# Shaping a minibinder against a cytoplasmic protein from Pseudomonadota

The surface this minibinder covers, on a cytoplasmic protein from Pseudomonadota, has two parts: a strand running into a loop, and a second loop leading into a helix.

Target sequence: MKPIVWVGSSKDDLRRFPASARSQSGFQLDKVQRGEDPDDWKPMPTIGPGVREIRIREVAGAFRVIYVAQIGQALHVLHCFRKKTERTSLKDLQLARQRLREVMP

Starting binder, 65 residues: HLSRRSRRRMRELMRKMQKIERKIAAVFERAEELGGRGVEEDDRELDRLEREYERYHRQYRRAAQ

The predicted pose of the binder on its target:
């Protein structure tokens, strides 16, 4: 079972999700730790190779957990945020790209 | 063991995805040259490119089955 590496403020950002979104995020990340795919995910070529977005929908809104699991033997959580529009903002993408550079060898 | 048709389809899809990757890189390179400031057109373009990439990626996975 892979350990989680929380990059930057990603853990605190996830903890600030509403309780249901936080609980679902933990459930999906636990699946990834066991080598399973999340229930609802897509590749994120705008961030980098092997990077994925877990999509979580709740009454309070749409939430996203950006991770990469092919670096080392760990699951790196790069960025957790509430999606305000149908598009991921350049700000969120740039932050995740910076954090990916921090964990790449 | 993949058929000749499947391998040809997968190569075609890979080329399309790689072209999208180059377009994405160009958007970020231009934004970095401008001091990291994004514009709304960049957000829309990246979103369009992400959607197009996702479509080809799904087809690529299906062709590999």

On the target, the first part spans Trp41 to Thr46, and the second lies between Arg87 and Arg97. All structures and binding outcomes here are computed, not measured. Each mutant is made from, and compared with, the best design so far, called the baseline.

## 1. Methionine in place of Glu50

Glu50 sits in the binder's second helix. Its contacts are unknown, because the starting design cannot be placed reliably on the target. The binding prediction for methionine is a loss. Placement remains uncertain, so contacts offer no explanation, and Glu50 stays.

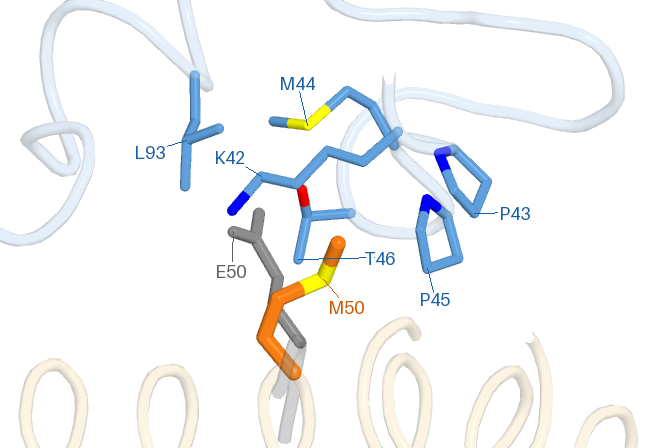
Methionine (orange) in place of Glu50 (gray), with target residues in blue, including Pro43, Pro45 and Thr46. Here and below, any dashes link polar atoms that lie close in one sampled model; the text counts only contacts that most of the models share.

## 2. Asparagine in place of Glu50, methionine in place of Tyr53

Both changes fall in the second helix, where the old contacts are still unknown. The mutant shows reduced predicted binding and is dropped. It has no dependable placement either, and neither change can be blamed alone.

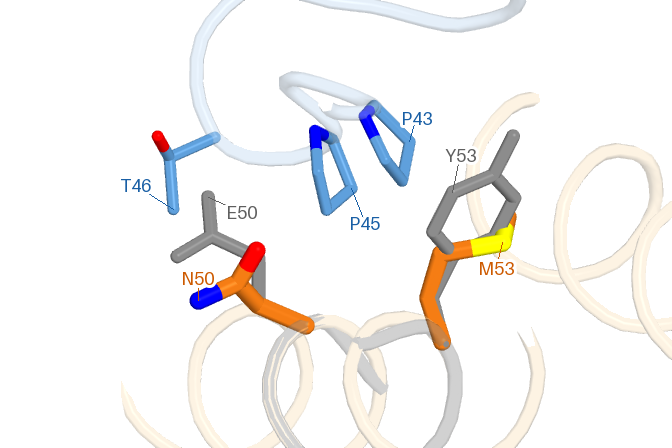
Asparagine in place of Glu50 and methionine in place of Tyr53, with the old binder overlaid on the new pose beside target Pro43, Pro45 and Thr46.

## 3. Glutamate in place of Arg44

This change reverses the charge of a second-helix residue with no established partners. The computed effect on binding is roughly neutral. Glu44 only grazes target Arg87, perhaps too lightly for the opposite charges to matter. The baseline stands.

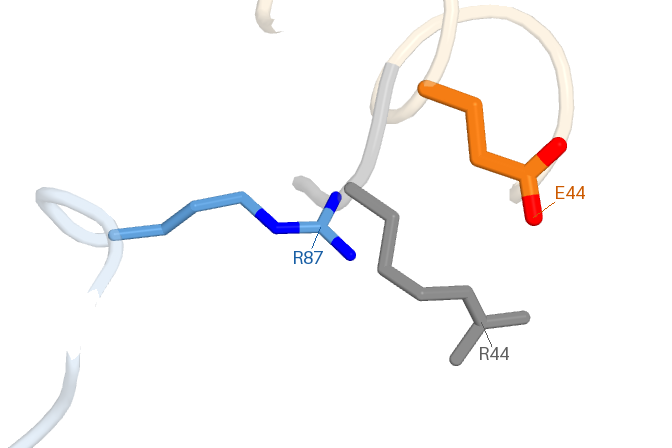
Glutamate in place of Arg44, with target Arg87.

## 4. Isoleucine in place of Phe28

In the first helix, a branched side chain replaces an aromatic ring whose contacts are unresolved. In this model, isoleucine appears to leave the binder worse at binding. With no trustworthy complex, the cause is unclear. Phe28 stays.

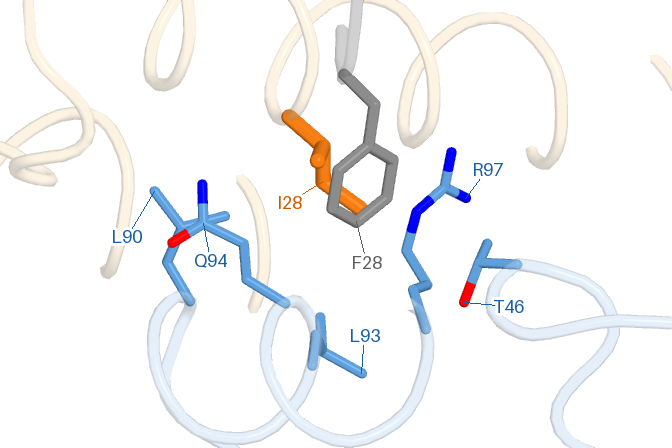
Isoleucine in place of Phe28, with target Thr46, Leu90, Leu93, Gln94 and Arg97.

## 5. Glutamine in place of Glu50, lysine in place of Arg51

These second-helix neighbors have no reliable contacts in the baseline. The binding prediction for the pair is a large gain, and this mutant becomes the baseline.

Gln50 hydrogen-bonds to target Thr46 and the backbone of Pro43, and rests against Pro45. Lys51 makes no lasting contact. This points toward glutamine, although neither change is tested alone. Its amide can donate hydrogen bonds, unlike the side chains of glutamate or methionine, and it reaches farther than asparagine's.

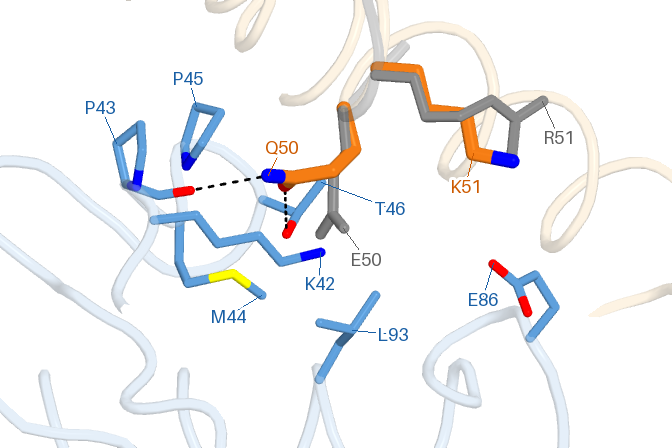
Glutamine in place of Glu50 and lysine in place of Arg51, with target residues including Pro43, Pro45, Thr46 and Glu86.

## 6. Proline in place of Glu54

Glu54, in the second helix, lies against target Lys42 and forms a salt bridge with it. The proline mutant shows greatly reduced predicted binding and is discarded. It no longer docks convincingly, probably because proline both removes the charge pair and disrupts the helix's backbone hydrogen bonding.

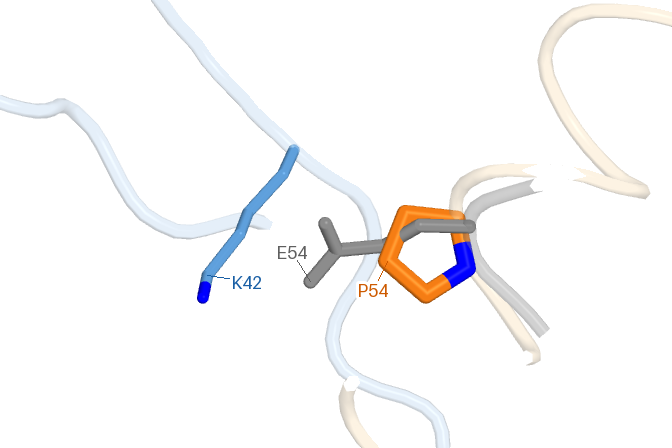
Proline in place of Glu54, overlaid on the baseline pose beside target Lys42.

## 7. Arginine in place of Leu46

Leu46, in the second helix, presses against target Thr46. The computed effect of arginine on binding is strongly negative, so leucine stays. No reliable complex emerges; a long, charged side chain may be hard to accommodate where a nonpolar one fits.

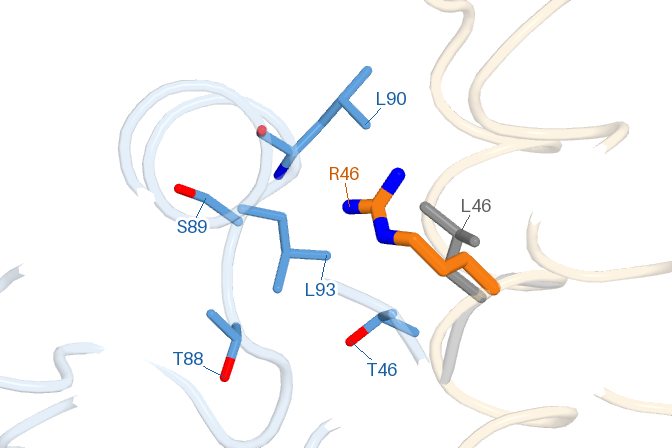
Arginine in place of Leu46, overlaid on the baseline pose, with target residues including Thr46, Leu90 and Leu93.

## 8. Glutamate in place of Asp43

Asp43, in the second helix, hydrogen-bonds to the backbone of target Leu90. In this model, glutamate appears to leave the binder far better at binding, and it joins the baseline.

Glu43 keeps that bond and also nestles against target Ser89 and Leu90, while binder Lys51 gains a salt bridge to target Glu86. The extra methylene plausibly allows closer packing without sacrificing the hydrogen bond.

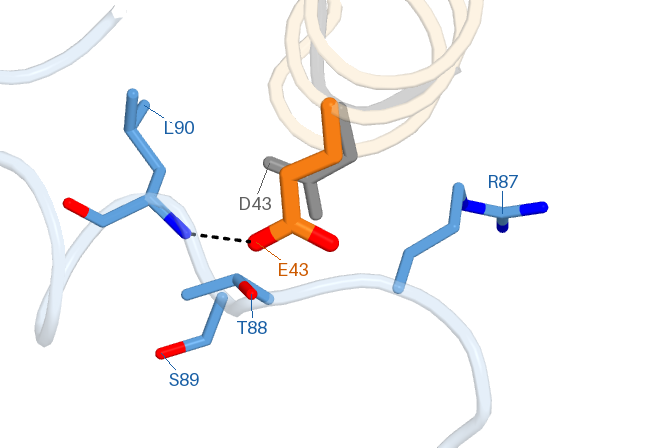
Glutamate in place of Asp43, with target Arg87 through Leu90.

## 9. Tyrosine in place of Phe28

The baseline's Phe28 touches Leu90, Leu93, Gln94 and Arg97 on the target helix. The binding prediction for tyrosine is essentially no change, so phenylalanine remains. Tyr28 touches target Thr46 and hydrogen-bonds to its backbone, keeping Gln94 and Arg97 but losing both leucines. The polar gain may simply offset the nonpolar loss.

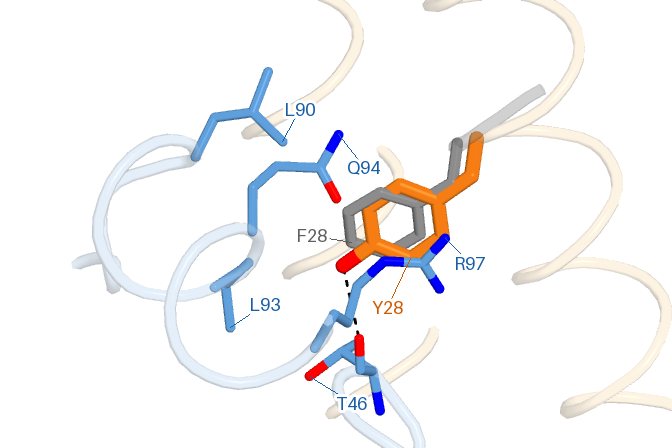
Tyrosine in place of Phe28, with target Thr46, Leu90, Leu93, Gln94 and Arg97.

## 10. Tyrosine in place of Asp47

Asp47, in the second helix, leans on target Arg87. The mutant shows about the same predicted binding and is not kept. Tyr47 touches target Arg87 and Glu86 and hydrogen-bonds to the latter, but binder Lys51 loses its salt bridge to Glu86. The trade seems even.

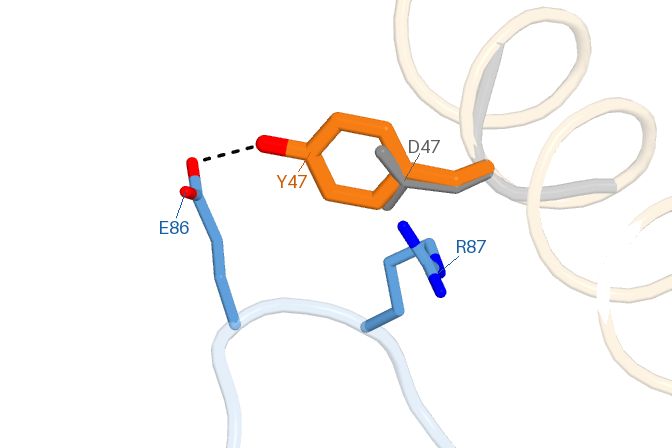
Tyrosine in place of Asp47, with target Glu86 and Arg87.

## 11. Isoleucine in place of Asp42

Asp42, in the second helix, has no persistent target contact. The computed effect of isoleucine on binding is positive, and the change is carried forward. Ile42 meets target Leu90, likely giving that hydrophobic side chain cover that a carboxylate cannot.

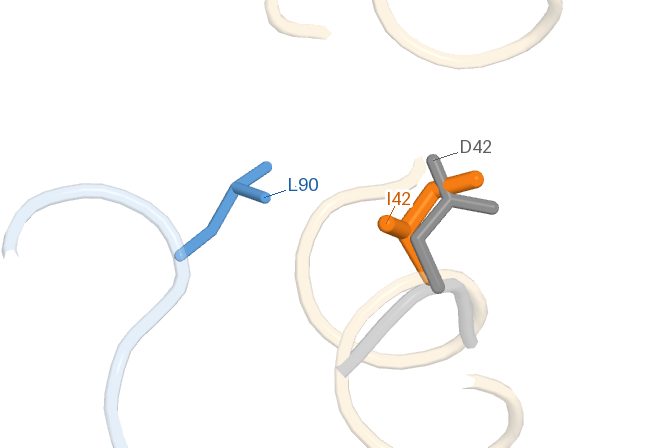
Isoleucine in place of Asp42, with target Leu90.

## 12. Phenylalanine in place of His57

His57, late in the second helix, rests on Trp41 and Pro43 of the target strand. In this model, phenylalanine appears to leave binding no better or worse, so histidine stays. Phe57 touches the same residues, suggesting that either flat ring serves.

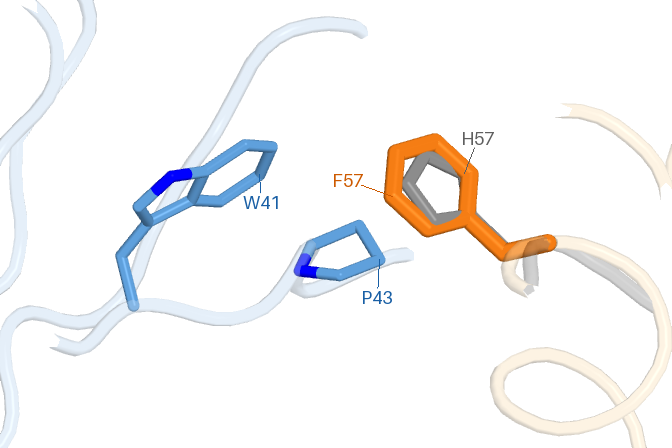
Phenylalanine in place of His57, with target Trp41 and Pro43.

## 13. Isoleucine in place of Leu2, lysine in place of Arg7

Neither Leu2, in the binder's opening loop, nor Arg7, in its first helix, consistently reaches the target. The binding prediction is little or no change, and the baseline stands. The similar replacements also stay off the interface, which probably explains the result.

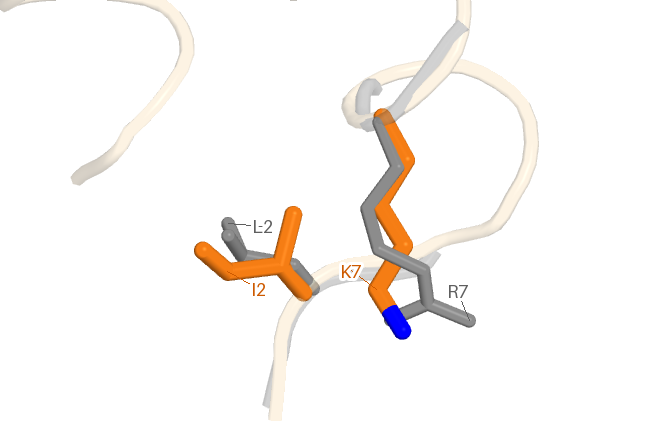
Isoleucine in place of Leu2 and lysine in place of Arg7, with no target residue near enough to draw.

## 14. Lysine in place of Glu32

Glu32, in the first helix, has no regular partner on the target. The mutant shows essentially unchanged predicted binding and is set aside. Lys32 finds no partner either, so charge here seems unimportant.

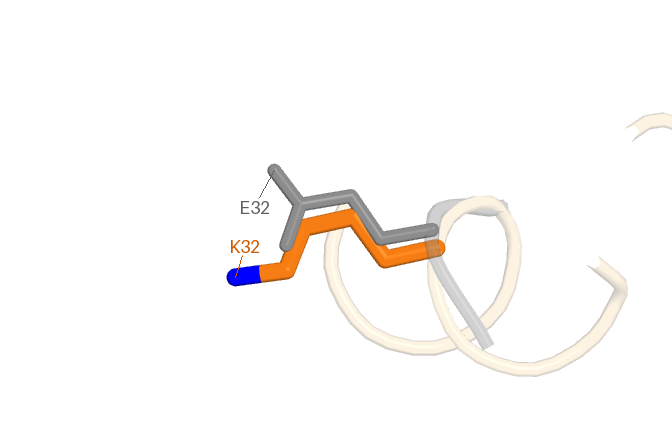
Lysine in place of Glu32, with no target residue near enough to draw.

## 15. Valine in place of Phe28, glutamate in place of Arg44

Binder Phe28 now touches target Thr46, Leu90, Leu93, Gln94 and Arg97, while binder Arg44 lies against the target's like-charged Arg87. The computed effect of the pair on binding is negative, and neither change is kept.

Glu44 forms a salt bridge with Arg87, but Val28 reaches only Arg97. Lost ring packing probably outweighs the bridge. That fits the single changes on the starting design, where shrinking Phe28 is unfavorable and Glu44 is neutral.

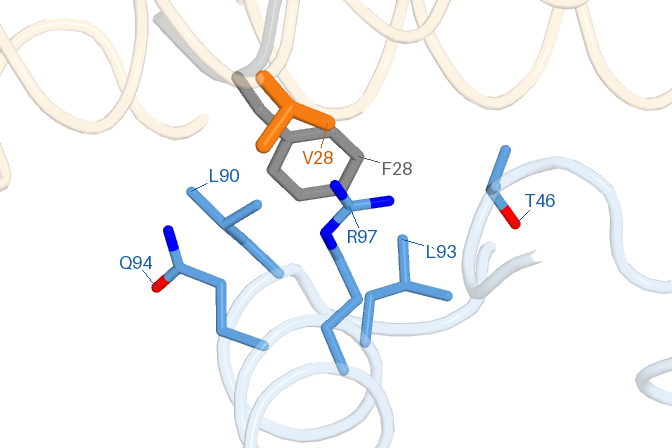
Valine in place of Phe28, with target Thr46, Leu90, Leu93, Gln94 and Arg97.

## 16. Tryptophan in place of Glu43

Glu43 touches target Ser89 and Leu90 and hydrogen-bonds to the Leu90 backbone. In this model, tryptophan appears to leave the binder far worse at binding, so glutamate stays.

Trp43 spreads across target Arg87 through Leu90 and bonds to the Thr88 backbone instead. Binder Gln50 gains contact with target Met44, and binder Arg44 escapes the nearby charge of Arg87, but binder Phe28 loses both target leucines. The bulky ring seems to shift the interface, sacrificing contacts worth more than those it adds.

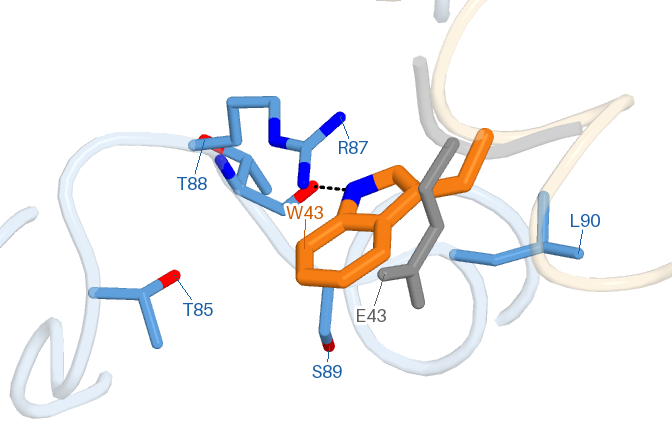
Tryptophan in place of Glu43, with target Thr85 and Arg87 through Leu90.

## What the predictions favor

The best design carries Ile42, Glu43, Gln50 and Lys51, and is predicted to bind far better than the start.

Final sequence: HLSRRSRRRMRELMRKMQKIERKIAAVFERAEELGGRGVEEIERELDRLQKEYERYHRQYRRAAQ

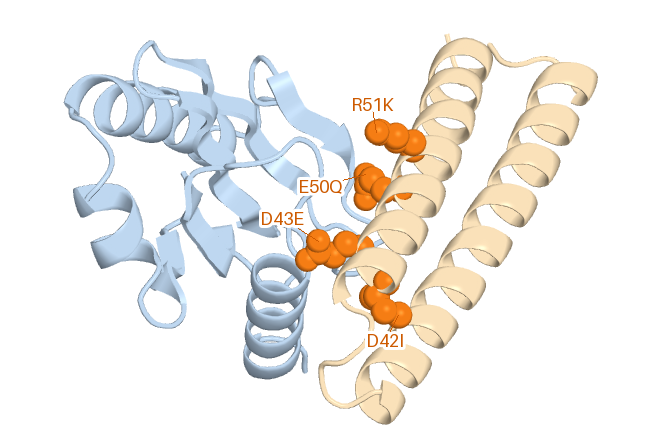
The final complex, with the target pale blue, the binder pale orange and side chains that differ from the start as orange spheres.

The predictions favor polar side chains sized to reach the target's backbone: glutamate at binder position 43 and, apparently, glutamine at 50, tested only alongside Lys51. They also favor nonpolar cover for target Leu90 and Thr46, supplied by an aromatic ring at binder position 28 and aliphatic residues at 24, 39, 42 and 46. Around the target strand, binder Glu54 pairs with Lys42, while binder Tyr53, a ring at 57 and Arg61 together cover target Trp41, Pro43 and Pro45.

They disfavor a smaller side chain at binder position 28, tryptophan at 43, arginine at 46, methionine at 50 and proline at 54. The changes tried alone away from the interface make little predicted difference.